The site posed a mixed chemical problem: a binder had to cover exposed rings and other nonpolar groups while accommodating the acids and bases scattered around them. The target was a thioredoxin domain-containing protein from Umbelopsis, possibly a single domain of it, and the binder was a 74-residue miniprotein. Structures and effects alike were computed rather than measured, each effect by comparing predicted interfaces.

Target sequence: MNTTIKELGGLEYVKGDPVTIGADTANKVVVVEFWATWCPPCRDSIPHISELAKKYRQKNVVVIGITNEQDGEKVKQFVQGQGSNMDYAVAIDRRGEANKAFMEATSTKSIPAAFILEHNKIIHHGHPMEPRFSDVLQAAAERAIPPPTALPLITDSREDLLKKSNKELRQILKERGISDKDCLEKTEFVDKIIATCSRIQYYA

Starting binder: GLDVDEYKDNYFDVDDGKYGYYSYYYIDEENDNYVFVYYYYDDDDPDPENWTWYYVYVTYDEDGNLVDIKEEEY

Computed backbone of the complex, before any changes:
Amino acid sequence: MNTTIKELGGLEYVKGDPVTIGADTANKVVVVEFWATWCPPCRDSIPHISELAKKYRQKNVVVIGITNEQDGEKVKQFVQGQGSNMDYAVAIDRRGEANKAFMEATSTKSIPAAFILEHNKIIHHGHPMEPRFSDVLQAAAERAIPPPTALPLITDSREDLLKKSNKELRQILKERGISDKDCLEKTEFVDKIIATCSRIQYYA
Amino acid sequence: GLDVDEYKDNYFDVDDGKYGYYSYYYIDEENDNYVFVYYYYDDDDPDPENWTWYYVYVTYDEDGNLVDIKEEEY
């Protein structure tokens, strides 16, 4: 039960950005929820799972709905029909690896069933509508490392950048991990900022 | 309040040989009651979209007395 999940393959995402559970998630809290389009209690849980995903969007928490249904077009159409009501990543378990790692590993036989991972280990599983599930998730989310903060694009004019101090200009480059060793005069700092910081998104 | 783990079952006997599987519980704060929700389905059709699903609501008061059992077709 304390086995670290190293890398799960075979997930085909029909909504949201793909995430490789294990490989991409060691420093994240992961919620995995098993569901099916034909399952009324699963459909009843969708708004609740979406609310949890929204609540923790500013935390390092990833929420993924997983189905073993293999008709990708049917699943995609269902998810599209839900629109913003189903506001989290959704994937199809093409190879049964997620089912084996979560459902079989915990002897869980009914859906909906949700799992909370911390450091790629299952720390809790149960029905997503149970208050205890939400309580465990909240505690894990508070322990999670915050996601990196987006640094602003530098859209200031050349003229306005020239009015800044050399210290300010160097700080802009330093925050973005850009070397200023080839800059001696202010105009060189400014030109480098325009070239490297005006259209490329950086994070800290 | 009620010890939820003592009153929760993995399943509930709905009708001789037919069992509702535990889903979740919630608290009815107006009445201070604990409601345990089970579900089951009739799977006579090979297409799961045609299955008839049922919810069973088992209600206890805060002292653990059974107050109500209600079944609803979904």

At the outset, the binder's Tyr39, Pro48, Trp53, Tyr55 and Tyr74 gathered around the target's Trp38, Pro40, Pro41 and Asp44. Its first strand ran past the target's His127, Met129, Glu130 and Pro131. Each step was built on the incumbent, the best design so far, and compared with it.

The first step combined Lys8Asn, Trp53Phe and Tyr74Arg, and was computed to be unfavorable. In the binder's helix, Lys8 had formed a salt bridge with the target's Glu130. Trp53, in the third strand, had covered target Trp38, Pro40 and Pro41, while the terminal Tyr74 had met Pro40 and Asp44. The variant could not be placed reliably, so its contacts were unknown and no single change could be blamed.

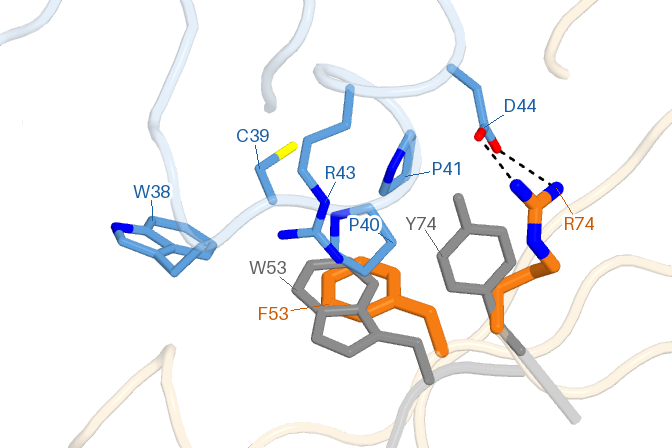
Trp53Phe and Tyr74Arg near target Trp38, Pro40, Pro41 and Asp44, with old side chains in gray, new ones in orange and target residues in blue. Throughout, dashed lines are the polar contacts of just the one model drawn; the description keeps to bonds found in a majority of the models.

Tyr22Ser, in the first strand, scored above the start and became the incumbent. The tyrosine had rested against the target's Glu130 and hydrogen-bonded to it, whereas the serine used its backbone to bond to target Ser110. The binder's Tyr21 gained contact with Ser110 too, although its Ser23 lost a bond to target His127. A smaller side chain may have let the strand settle against the Ser110 loop.

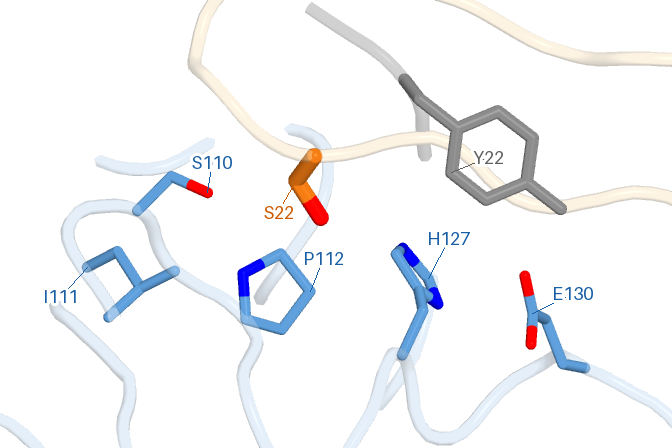
Tyr22Ser with target Ser110, Ile111, His127 and Glu130.

Tyr21Phe, Tyr39Trp and Tyr55Lys together came out ahead in the prediction, and all were carried forward. Phe21 kept the backbone bond to target Ser110 and now nestled among Trp38, Pro41 and Ile111, a nonpolar setting suited to a ring without a hydroxyl. In the second strand, the binder's Trp39 reached target Pro40 and Asp44 as well as Pro41. In the third, Lys55 traded a hydrogen bond to Asp44 and contact with Pro41 for a salt bridge to Asp44. Their separate contributions were not resolved.

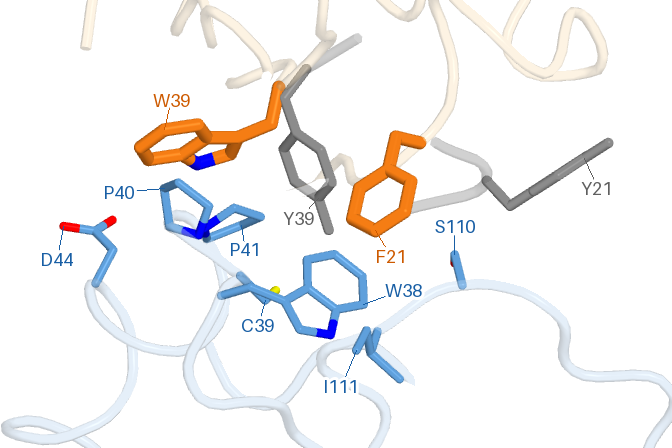
Tyr21Phe and Tyr39Trp with target Trp38, Pro40, Pro41, Asp44 and Ile111.

Tyr25His, in the first strand, was predicted to be very damaging. The tyrosine had lain across the target's Glu130 and Pro131. Histidine gave up that packing and hydrogen-bonded to Glu130 through both side chain and backbone. Exposed hydrogen bonds compete with water, and these apparently did not repay the lost cover.

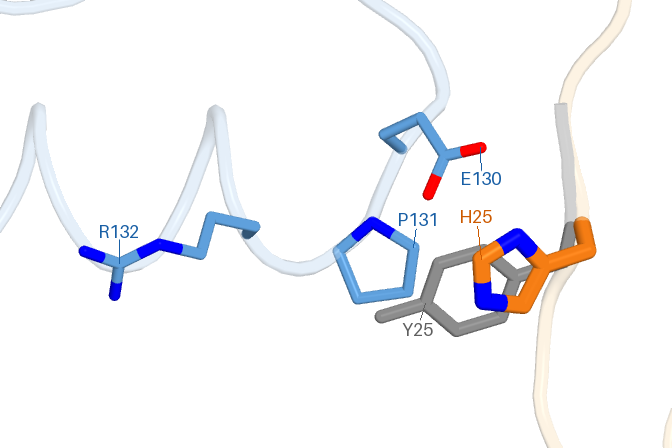
Tyr25His beside target Glu130, Pro131 and Arg132.

Asn10Gln, in the helix, scored below the incumbent. Neither amide touched the target consistently. The binder's Ser22 lost the contacts with target Pro41 and His127 that it had picked up in the third step, but the link to this change was unclear.

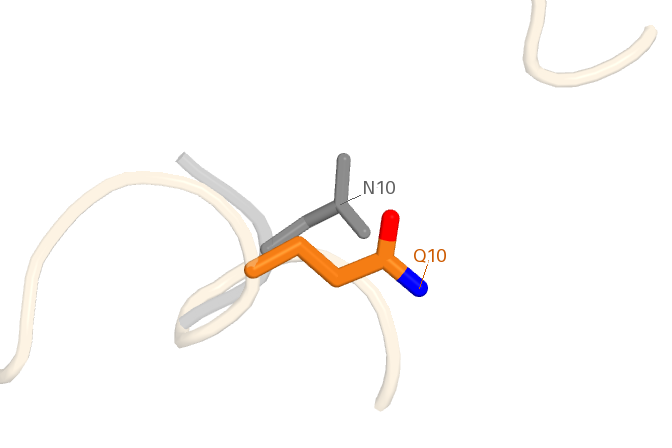
Asn10Gln, with no target residue close enough to draw.

The prediction put Trp53Met far behind. Where the indole had spanned the target's Trp38, Pro40 and Pro41, methionine reached only Pro40. Proline rings stack well on aromatic faces, and a flexible chain probably could not replace so broad a surface. New bonds from the binder's Ser22 to target Ser110 and Ile111 did not compensate.

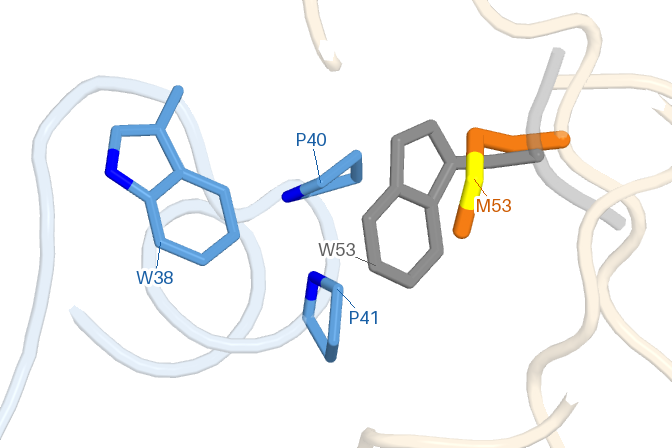
Trp53Met with target Trp38, Pro40 and Pro41.

Tyr24Met was computed to be strongly unfavorable. This first-strand tyrosine had leaned on the target's His127, Met129 and Glu130, while methionine only grazed His127. The binder shifted, and its Phe21 came away from target Trp38 and Pro41. The ring at position 24 therefore seemed to help set the position of the whole strand.

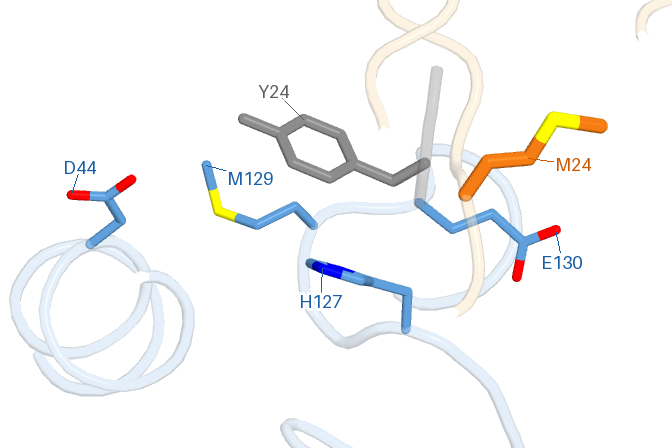
Tyr24Met with target Asp44, His127, Met129 and Glu130.

Trp39Met was predicted to be tolerated, scoring about level with the incumbent, which stayed. Methionine kept contact with target Pro41 but lost Pro40 and Asp44, and the binder's Phe21 again left Trp38 and Pro41. However, binder Tyr74 moved onto both prolines and binder Trp51 onto target Trp38. These substitutes may have offset the losses.

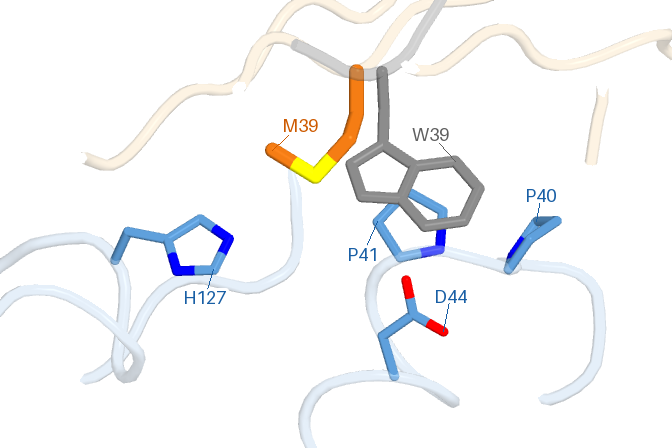
Trp39Met with target Pro40, Pro41 and Asp44.

Lys8Gln, Phe21Leu and Trp53Arg together scored far below the incumbent. Lys8 had only brushed target Glu130 in that design, but Phe21 and Trp53 had both covered Trp38 and Pro41. No dependable binding arrangement emerged. Removing both rings from one patch was a plausible cause, though the changes were not separated.

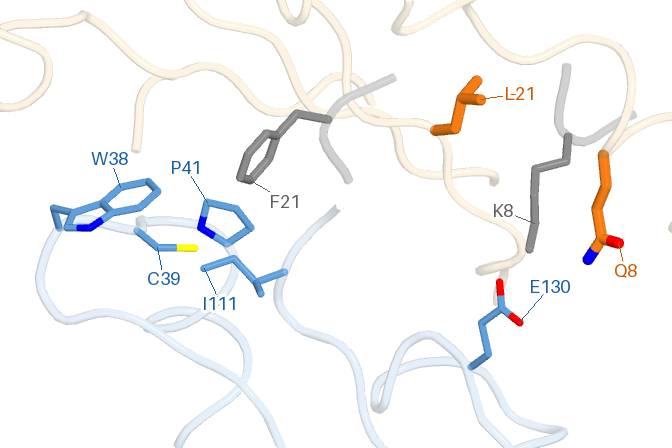
Phe21Leu and Lys8Gln, laid onto the earlier design's pose, with target Trp38, Pro41, Ile111 and Glu130.

Pro48Ala, in a binder loop, was predicted to be advantageous and joined the incumbent. Alanine touched the target's Trp38 just as proline had. Elsewhere, binder Phe21 added target Cys39, Ser22 let go of Pro41 and His127, and Lys8 came near the like-charged Arg132. These contacts did not clearly explain the gain; a less constrained loop was one possibility.

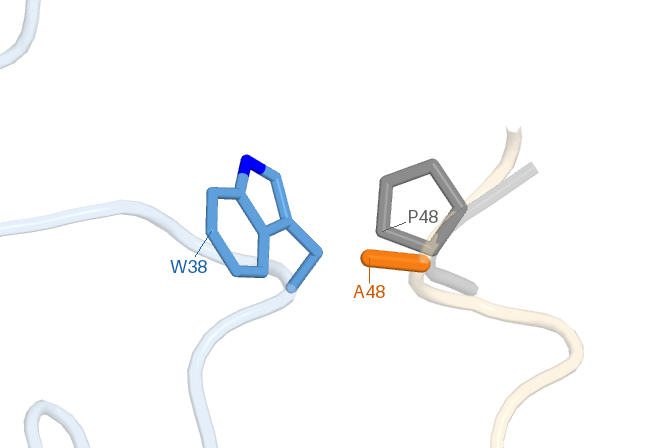
Pro48Ala beside target Trp38.

Tyr38Lys, in the binder's second strand, came out far behind in the prediction. The tyrosine had made no lasting contact with the target, yet the variant had no trustworthy placement. The ring may have supported the binder's own fold.

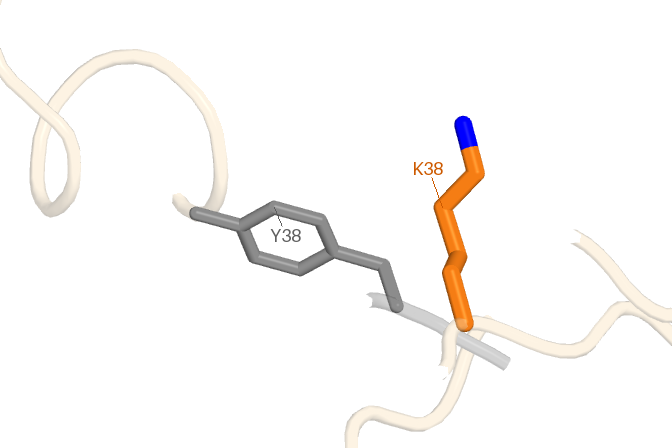
Tyr38Lys laid onto the earlier design's pose, with no target residue close enough to draw.

The next step joined Asp15Glu, Tyr25His and Trp51Ala, and was computed to be highly unfavorable. Loop positions 15 and 51 had no stable target contact before or after. His25 hydrogen-bonded to target Glu130 and still touched Pro131, but the binder lost its salt bridges from Asp5 to Arg132 and from Lys8 to Glu130. This step alone could not apportion the damage.

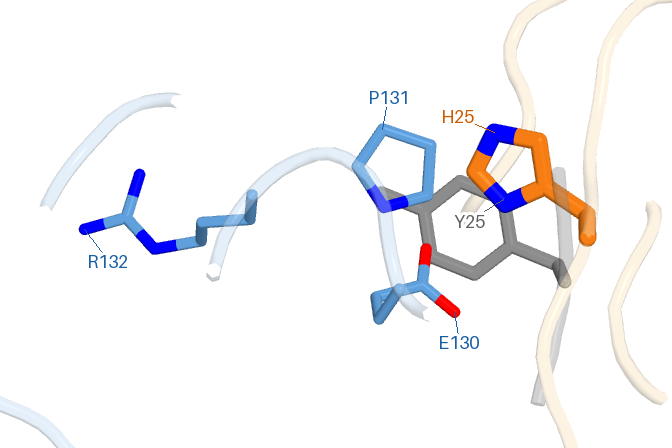
Tyr25His, from the combined variant, with target Glu130, Pro131 and Arg132.

On its own, Lys8Asn scored far below the incumbent. Lysine had paired with the target's Glu130, whereas the short, neutral asparagine hardly reached it. The salt bridge appeared to be worth more than any relief from removing a positive charge near target Arg132.

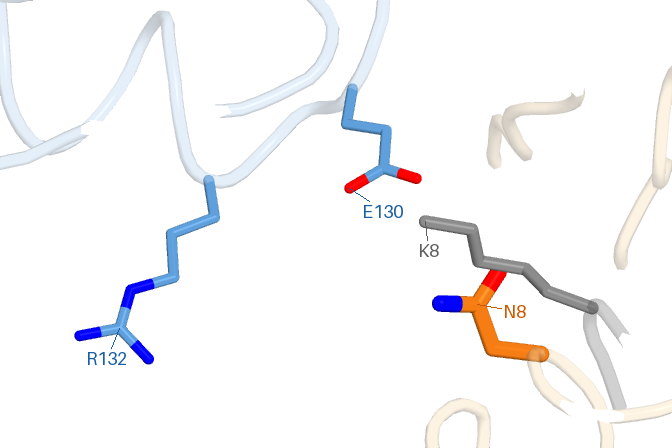
Lys8Asn with target Glu130 and Arg132.

Tyr25His, tried alone on the newer incumbent, was predicted to be harmful, though less severely than in the fourth step. Histidine again hydrogen-bonded to target Glu130 instead of packing against it, but this time held on to Pro131. That retained contact may have softened the loss.

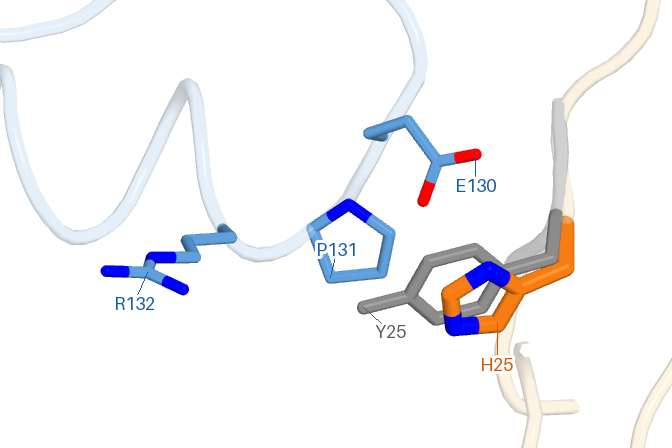
Tyr25His as a single change, with target Glu130, Pro131 and Arg132.

For Trp51Ala alone, the predicted effect was very damaging. Neither residue held a steady contact with the target, so the interface offered no explanation. The tryptophan may have braced the loop leading from the binder's Ala48 and Glu49 to Trp53.

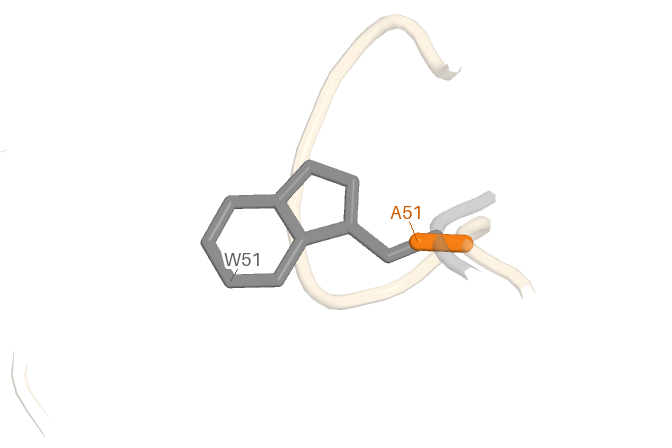
Trp51Ala, with no target residue close enough to draw.

Tyr25Lys came out far behind in the prediction. A positive charge might seem suited to the target's Glu130, but lysine scarcely touched either that residue or Pro131, both of which tyrosine had covered. The salt bridges from binder Asp5 and Lys8 also disappeared, suggesting that the ring had helped hold this side of the interface together.

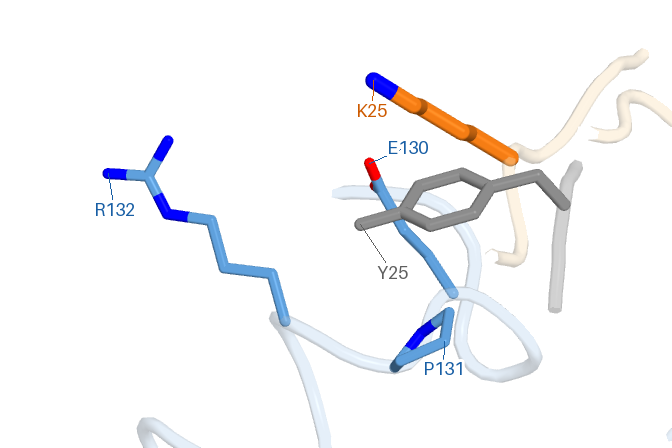
Tyr25Lys with target Glu130, Pro131 and Arg132.

Asp5Trp, Tyr25Arg and Tyr26Phe in combination were computed to be strongly unfavorable. Trp5 found no regular partner where the aspartate had paired with target Arg132. Arg25 traded tyrosine's packing for a salt bridge to Glu130, while binder Lys8 lost its own. Position 26 skimmed target Pro131 with either ring. The new ion pair did not rescue the combination.

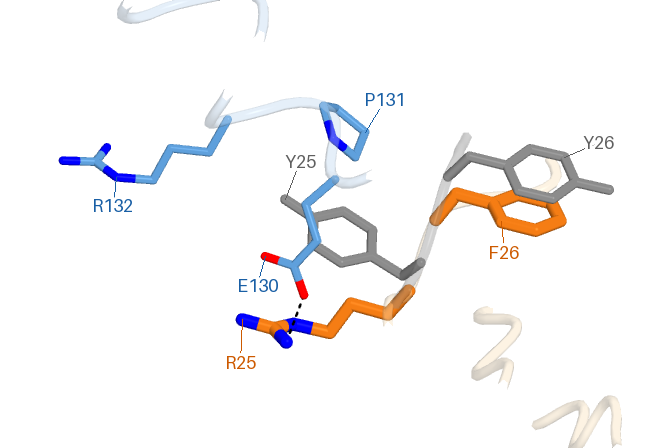
Tyr25Arg and Tyr26Phe with target Glu130, Pro131 and Arg132.

Asp5Tyr, in the helix, scored far below the incumbent. The salt bridge to target Arg132 vanished, and tyrosine made no consistent contact in its place. Binder Ser22 regained target Pro41 and His127, but that was not enough. As with tryptophan at this position, a ring seemed a poor substitute for the acid.

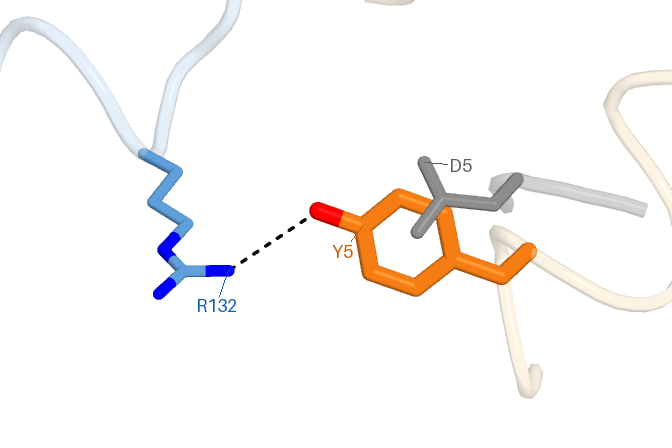
Asp5Tyr beside target Arg132.

The best design was thus the incumbent from the tenth step, carrying Tyr21Phe, Tyr22Ser, Tyr39Trp, Pro48Ala and Tyr55Lys. It scored far above the start, and its interface was predicted with confidence.

Final binder: GLDVDEYKDNYFDVDDGKYGFSSYYYIDEENDNYVFVYWYYDDDDPDAENWTWYKVYVTYDEDGNLVDIKEEEY

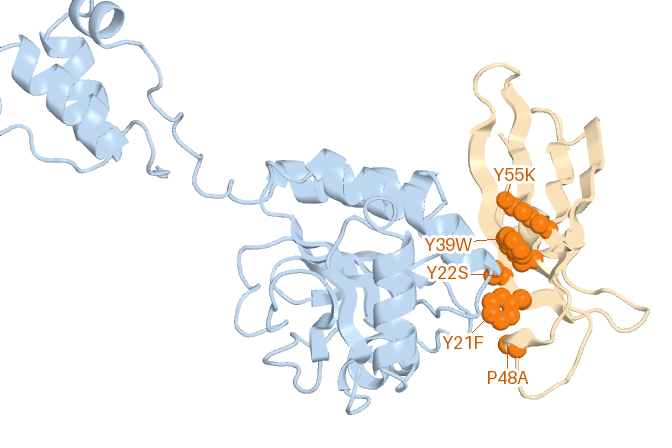
The whole final complex, with the target in pale blue, the binder in pale orange and side chains that differ from the start as orange spheres.

The predictions favored broad aromatic cover on two target patches. On the first, formed by Trp38, Pro40 and Pro41, the binder was best served by tryptophan at 53, accompanied by phenylalanine at 21, which also reached Cys39 and Ile111. Binder position 39 accepted tryptophan or methionine, and the small serine at 22 and alanine at 48 were preferred to the original residues. On the second patch, formed by His127, Met129, Glu130 and Pro131, the predictions favored tyrosines at binder positions 24 and 25.

Around these rings they favored complementary charges: binder Asp5 facing target Arg132, and Lys8 facing Glu130. Binder Lys55 also paired with target Asp44, and Glu49 with Lys74, though neither pair was tested alone. The changes to avoid were methionine at 24 or 53, histidine or a basic side chain at 25, and loss of charge at 5 or 8. The predictions also favored keeping the binder's Asn10, Tyr38 and Trp51, where substitutions were costly even without steady contact with the target.